# Shaping a minibinder against SlyA

Our target is SlyA, a transcriptional regulator from Bacillota, and the sequence here may cover just one domain. The site is a largely helical surface with loops alongside it.

Target sequence: MQGSYLILKIHLLNDRIFNRRLSKNQDILYTAEQAKILSALWTNEILSAKELSNITGLATSSLSLMLKRLEDQGLIGSRTSLDDKRRKDYQVTPQGSQQQAVGEVVSREVISVFYQGFSDKEIEQVENYLERILKNLERELANNKNDASHTIDQTI

Our starting minibinder, 94 residues long: MRRREYTPEERELYEEARRVLDEAADELERMRRAGASLEELARVVREYARAFNRYMRAGVFDAGEDVPPGLERAIERFVRAVKEFLEAWERRRR

In silico complex, binder last:
Amino acid sequence: MQGSYLILKIHLLNDRIFNRRLSKNQDILYTAEQAKILSALWTNEILSAKELSNITGLATSSLSLMLKRLEDQGLIGSRTSLDDKRRKDYQVTPQGSQQQAVGEVVSREVISVFYQGFSDKEIEQVENYLERILKNLERELANNKNDASHTIDQTI
Amino acid sequence: MRRREYTPEERELYEEARRVLDEAADELERMRRAGASLEELARVVREYARAFNRYMRAGVFDAGEDVPPGLERAIERFVRAVKEFLEAWERRRR
Repeated sequence: MQGSYLILKIHLLNDRIFNRRLSKNQDILYTAEQAKILSALWTNEILSAKELSNITGLATSSLSLMLKRLEDQGLIGSRTSLDDKRRKDYQVTPQGSQQQAVGEVVSREVISVFYQGFSDKEIEQVENYLERILKNLERELANNKNDASHTIDQTI
Repeated sequence: MRRREYTPEERELYEEARRVLDEAADELERMRRAGASLEELARVVREYARAFNRYMRAGVFDAGEDVPPGLERAIERFVRAVKEFLEAWERRRR
């Protein structure tokens, strides 16, 4: 039974290929790890740190450091939430938006390697099965949230 | 607010950034119609991105500022042109 080990290897190799392609191009300003945050913001206009943590699965402490770095690089901006002055909302800058197009080309190059030789039907099937596995794992983590006073679901 | 405080140099940089993105979108449209390769797309997109990044680094651009409408439209057009190219490229490959 090799499924979870294969998923780990695929993730590691995909990250290595993507990061190498990103790092070899001076015009790409973010890393593969930072792409998790940027992808969430490219899909949504404005997100809080809590929403980003939920979407990306990154722990709050790790997320805080990465957001600071992205701000320092000029790829995202923040503002105090109008609803809660203790909370910041984040959005991409013009440069962060432009980087979406640059990253999409790199992503497509990697995806074409990933799915080489697959039909559209096969791709749909693979992704459907991966989604089912993902939902099983998410359900298991949610079942462990019975103690609401002590538990915040921060895990992936 | 920040836009109303633009120096002449900052205004020129914003206009050049907008121009770079509009030129990129025009080129990508021509390349899409000509059936250009993914490699050609990558080279051109990265060339225009390098030019855009240089203008943005030179300008005073604060995170959190509202995007000027003209620059916002140019960014959206550029992003769309890349996506349309990739969609057309995938259809040809099949």

The binder's second and third helices lie along the target from Pro94 to Glu109, and the second also reaches the target loop around Asp27. Mutations always refer to the binder. All structures and binding outcomes here are computational estimates, and none has been measured.

## Trial 1: p.Ala49Ser

We begin in helix 2, where Ala49 only grazes target Asp27, Gln98 and Val102. Serine is predicted to be beneficial, and we keep it. It hydrogen-bonds to target Gln98, which suggests that a small polar group makes better use of this space than a methyl.

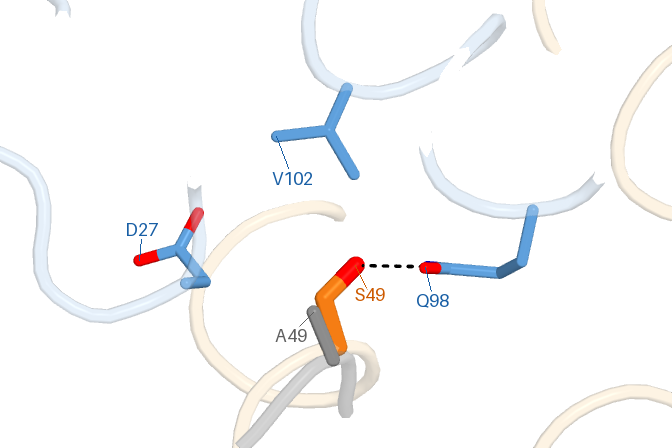
Here p.Ala49Ser appears with the old side chain gray, the new one orange, and target Asp27, Gln98 and Val102 blue. Each close-up shows one of several predicted models, with close polar atoms joined by dashes; some don't hold up in repeat predictions, and the text doesn't count them.

## Trial 2: p.Leu38Tyr, p.Val45Met, p.Arg46Glu, p.Leu86Phe

Binder Leu38 and Leu86 flank target Arg108, while binder Val45 meets target Val102 and Val105, and binder Arg46 touches target Asn25 and Asp27. This variant scores far below the best design so far and cannot be placed reliably. Three larger side chains may crowd the interface, and the new glutamate may repel target Asp27.

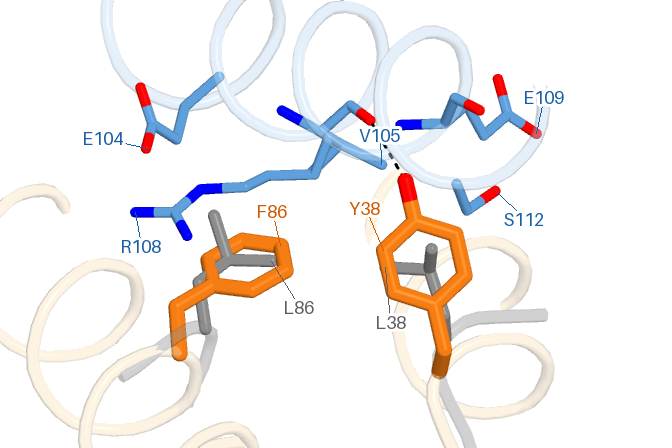
Mutations p.Leu38Tyr and p.Leu86Phe appear with target Glu104, Arg108 and Glu109.

## Trial 3: p.Leu41Asn, p.Asn53His, p.Ala63Asn, p.Trp89Asn

In helix 2, Leu41 rests on target Val105, and Asn53 hydrogen-bonds to target Gln95 and the Asp27 backbone. Binder Ala63 and Trp89 make little contact. The set is expected to reduce affinity sharply. No dependable complex emerges, possibly because a nonpolar contact and a hydrogen-bonding residue change together.

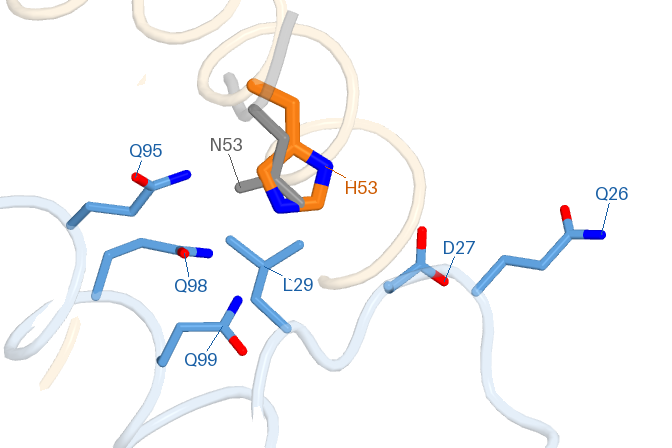
Mutation p.Asn53His is shown with target Asp27, Leu29 and Gln95.

## Trial 4: p.Leu21Ile, p.Glu65Tyr, p.Val79Phe, p.Arg93Ala

Leu21 reaches from helix 1 to target Gln98, while binder Glu65, Val79 and Arg93 make glancing contact at most. We get a much poorer predicted binder. Its placement is uncertain, so contacts cannot tell us why.

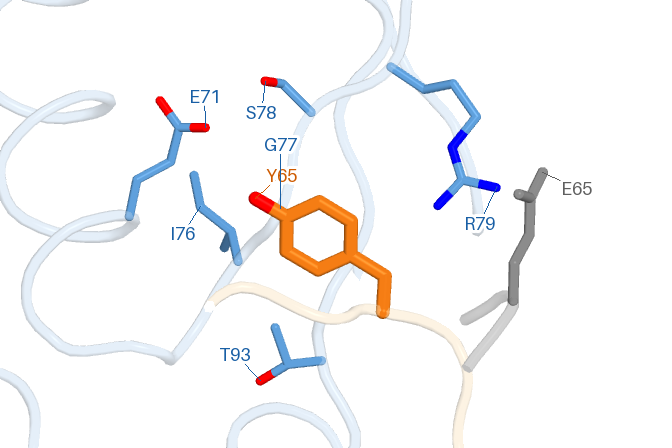
Mutation p.Glu65Tyr is overlaid on the earlier design's pose, near target Gly77, Arg79 and Thr93.

## Trial 5: p.Val82Ala

Val82, in helix 3, sits against target Ala101. Trimming it is predicted to be deleterious. Alanine still reaches that partner, and some contacts appear elsewhere, but it probably fills the space less completely.

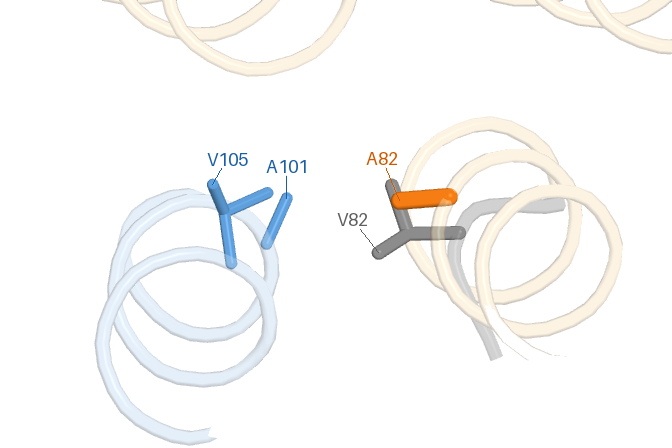
Mutation p.Val82Ala is drawn beside target Ala101 and Val105.

## Trial 6: p.Ser49Asn, p.Val79Leu, p.Glu90Arg, p.Arg94Ser

Ser49 hydrogen-bonds to target Gln98, and Val79 skims the target helix. Binder Glu90 forms a salt bridge with target Arg108, and binder Arg94 touches target Asp120. Together, these mutations are predicted to be strongly deleterious, leaving no trustworthy binding arrangement. Disturbing both the hydrogen bond and the charge pair is a plausible cause.

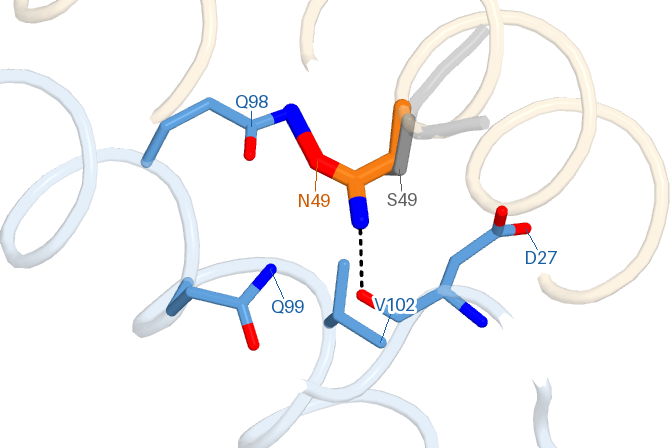
Mutation p.Ser49Asn appears with target Asp27, Gln98 and Val102.

## Trial 7: p.Arg50His

Arg50, in helix 2, makes a salt bridge to target Asp27. The histidine variant scores below the best design so far. It hydrogen-bonds to the same aspartate, but histidine is mostly uncharged and likely gives up some attraction.

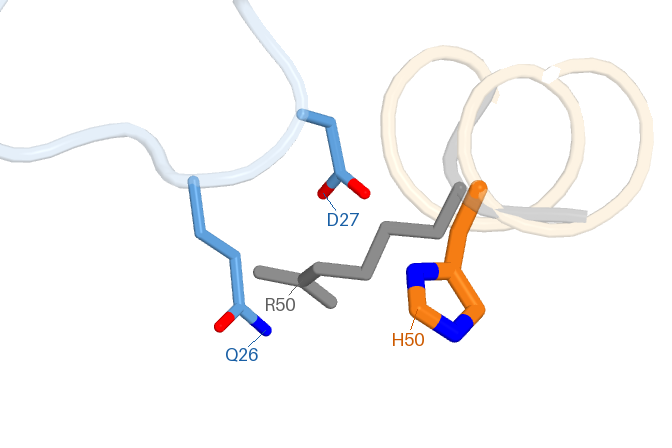
Mutation p.Arg50His is shown beside target Gln26 and Asp27.

## Trial 8: p.Glu90Arg

Now Glu90, the helix 3 partner of target Arg108, changes alone. The reversal is expected to reduce affinity. Two positive side chains end up close together, so repulsion presumably replaces the salt bridge.

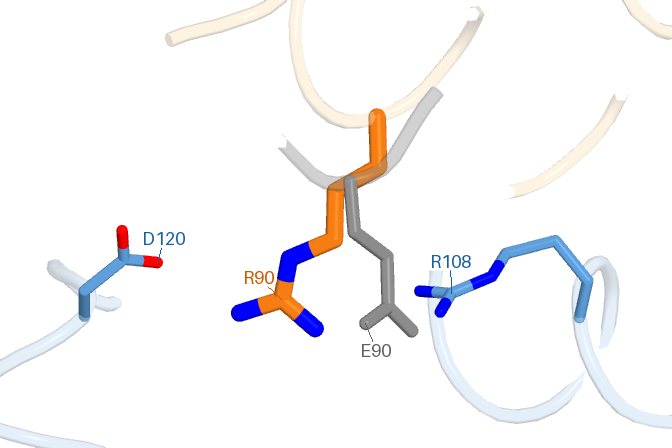
Mutation p.Glu90Arg is drawn with target Arg108 and Asp120.

## Trial 9: p.Arg94Gln

At the binder's C terminus, Arg94 leans on target Asp120. Glutamine is predicted to be neutral, and we retain arginine. The new side chain hardly reaches the aspartate, suggesting that this outlying contact matters little.

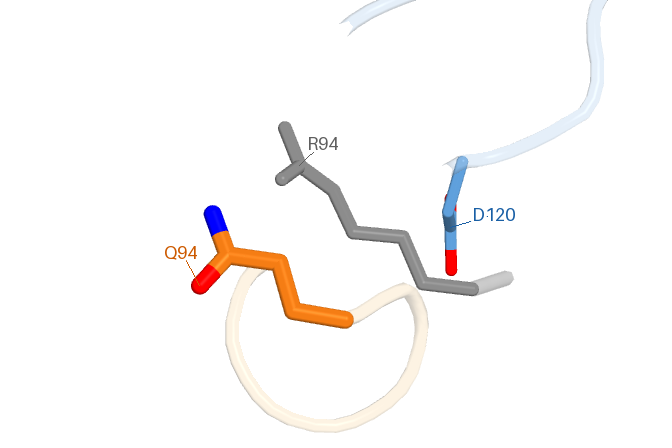
Mutation p.Arg94Gln appears near target Asp120.

## Trial 10: p.Ile75Val

Ile75, in helix 3, nestles against target Pro94, Ser97 and Gln98. Valine gives a better predicted binder and is carried forward. It keeps those partners, while binder Met56 gains contact with target Gln95, and binder Leu71 with target Pro94. The smaller side chain may let its neighbors settle closer.

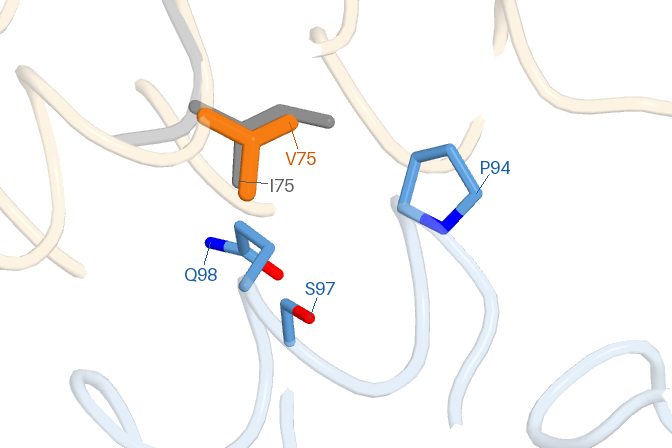
Mutation p.Ile75Val is shown with target Pro94, Ser97 and Gln98.

## Trial 11: p.Tyr48Lys, p.Phe61Asn, p.Asp62Pro, p.Val79Ile

Phe61, in the loop after helix 2, lies against target Pro94. Binder Tyr48 and Asp62 have no consistent target partner, and Val79 brushes the surface around target Gln100. The combination is expected to enhance affinity, and we keep all four.

Asn61 hydrogen-bonds to target Gln95 and the Gly74 backbone. Binder Pro62 now covers target Pro94, binder Ile79 engages target Gln100, and Lys48 stays off the interface. The hydrogen bonds and a stiffer loop may both help, but we cannot credit any single mutation.

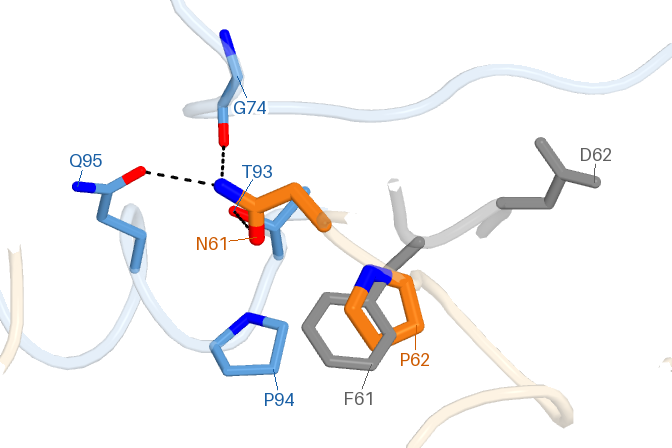
Mutations p.Phe61Asn and p.Asp62Pro appear with target Gly74, Thr93, Pro94 and Gln95.

## Trial 12: p.Val75Ser

We return to Val75, which contacts target Pro94, Ser97 and Gln98. With serine, the variant scores far below the best design so far. Only a faint touch on target Pro94 remains at this position. Serine is probably too small and polar for a spot that suits a compact hydrophobic group.

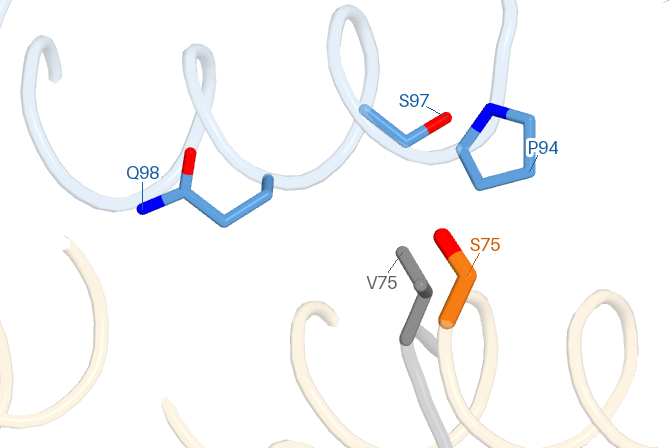
Mutation p.Val75Ser is drawn with target Pro94, Ser97 and Gln98.

## Trial 13: p.Val82Trp

Here Val82, resting on target Ala101, becomes tryptophan. The predicted effect is strongly deleterious. The ring spreads across target Gln100, Ala101 and Glu104, but binder Leu41 and Arg46 lose contacts. Its bulk may lever helix 2 away. Alongside the alanine result, this points to a preference for intermediate size.

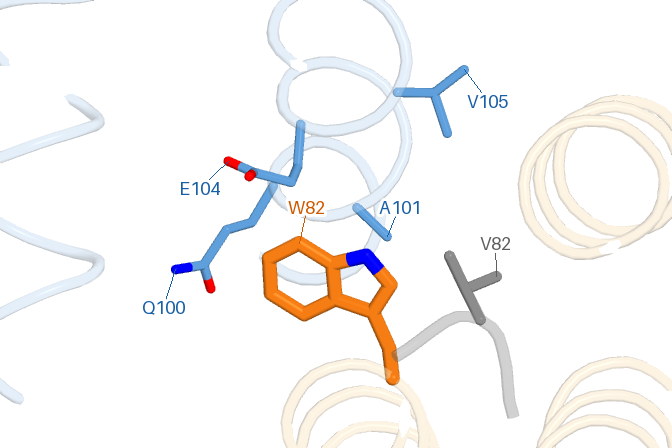
Mutation p.Val82Trp appears beside target Gln100, Ala101 and Glu104.

## Trial 14: p.Ser49Gly, p.Leu71Asp, p.Leu86Val, p.Glu90Leu

Ser49 bonds to target Gln98, binder Leu71 touches target Pro94, and binder Leu86 and Glu90 both engage target Arg108. This is a far poorer predicted binder, with no well-defined position on the target. Removing a hydroxyl and a salt bridge while putting charge at a nonpolar contact may be too much at once.

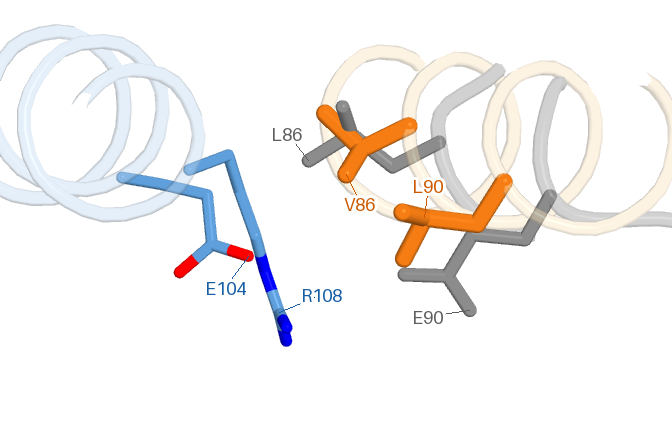
Mutations p.Leu86Val and p.Glu90Leu are shown with target Glu104 and Arg108.

## Trial 15: p.Pro62Val

In the binder's loop, Pro62 presses against target Pro94. Valine is expected to leave affinity about the same, so proline stays. The valine only grazes target Thr93 and Pro94, while binder Ala63 picks up target Gln91, perhaps compensating.

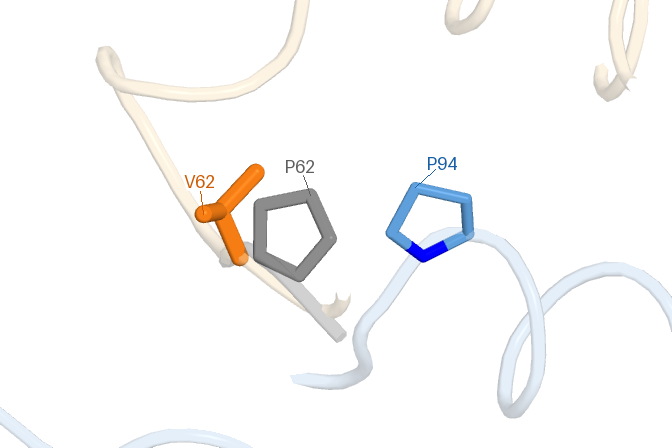
Mutation p.Pro62Val is drawn next to target Pro94.

## Trial 16: p.Ala42Leu, p.Val45Arg, p.Ile79Ser, p.Glu90His

Ala42 lightly touches target Val105 and Glu109, and Val45 covers target Val102 and Val105. Binder Ile79 and Glu90 meet target Gln100 and Arg108, respectively. These mutations are expected to reduce affinity greatly. We have no reliable geometry, though arginine seems ill suited to the valine patch, and histidine cannot supply glutamate's negative charge.

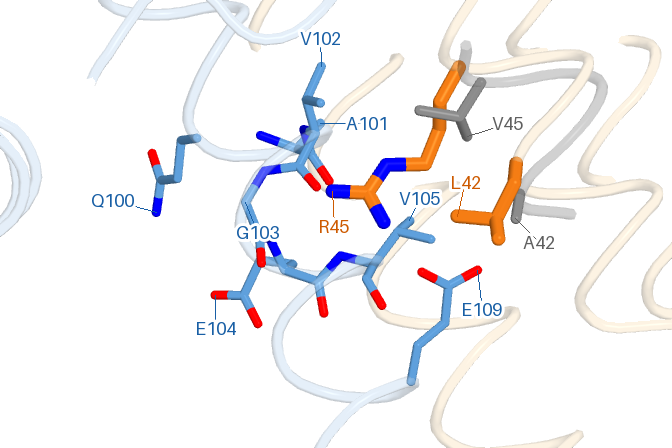
Mutations p.Val45Arg and p.Ala42Leu are overlaid on the earlier design's pose, near target Val102, Val105 and Glu109.

## Trial 17: p.Arg54Glu, p.Tyr55Leu, p.Asn61Leu, p.Pro62Gly

Arg54 and Tyr55, in helix 2, lack regular target contacts. Asn61 hydrogen-bonds to target Gly74 and Gln95, and Pro62 meets target Pro94. The variant scores below the best design so far. Leu61 contacts target Pro94 but cannot make those side-chain hydrogen bonds, and Gly62 scarcely reaches the target. That fits a role for the loop, although the four effects remain entangled.

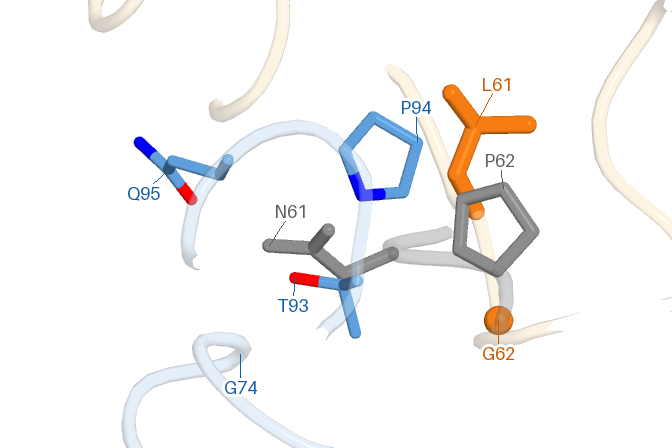
Mutations p.Asn61Leu and p.Pro62Gly appear with target Gly74, Thr93, Pro94 and Gln95.

## What SlyA wants from a binder

The best design overall carries p.Tyr48Lys, p.Ala49Ser, p.Phe61Asn, p.Asp62Pro, p.Ile75Val and p.Val79Ile. It is a far better predicted binder than the start, with a confidently modelled interface.

Final sequence: MRRREYTPEERELYEEARRVLDEAADELERMRRAGASLEELARVVREKSRAFNRYMRAGVNPAGEDVPPGLERAVERFIRAVKEFLEAWERRRR

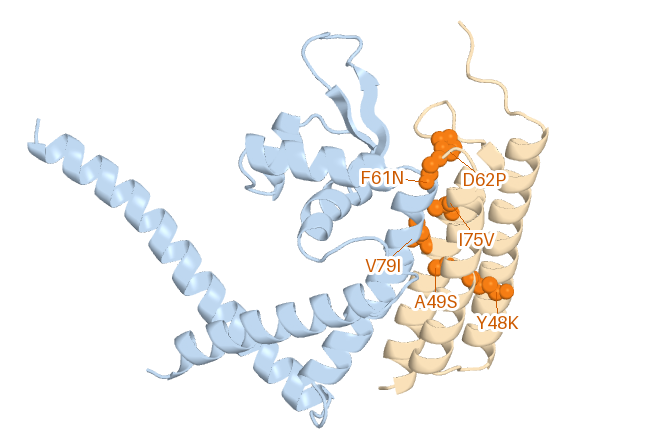
The final complex shows the target in pale blue and the binder in pale orange, with side chains that differ from the start as orange spheres.

The predictions favor compact hydrophobic side chains along the target helix. Valine does best among the residues tried at binder position 75, against target Pro94, and at position 82, against target Ala101. Binder Leu38, Leu41, Val45 and Leu86 extend this surface, though they change only in combinations.

Around that core, the predictions favor matched polar partners: binder Ser49 for target Gln98, binder Arg50 for target Asp27, and binder Glu90 for target Arg108. Binder Asn53 and Asn61 add hydrogen bonds to target Gln95 and nearby backbone, with their individual value untested. Binder positions 62 and 94 appear more forgiving.

The changes to avoid, on these predictions, are shrinking or greatly enlarging binder Val82, putting a small polar residue at position 75, and giving up the complementary charges at positions 50 and 90.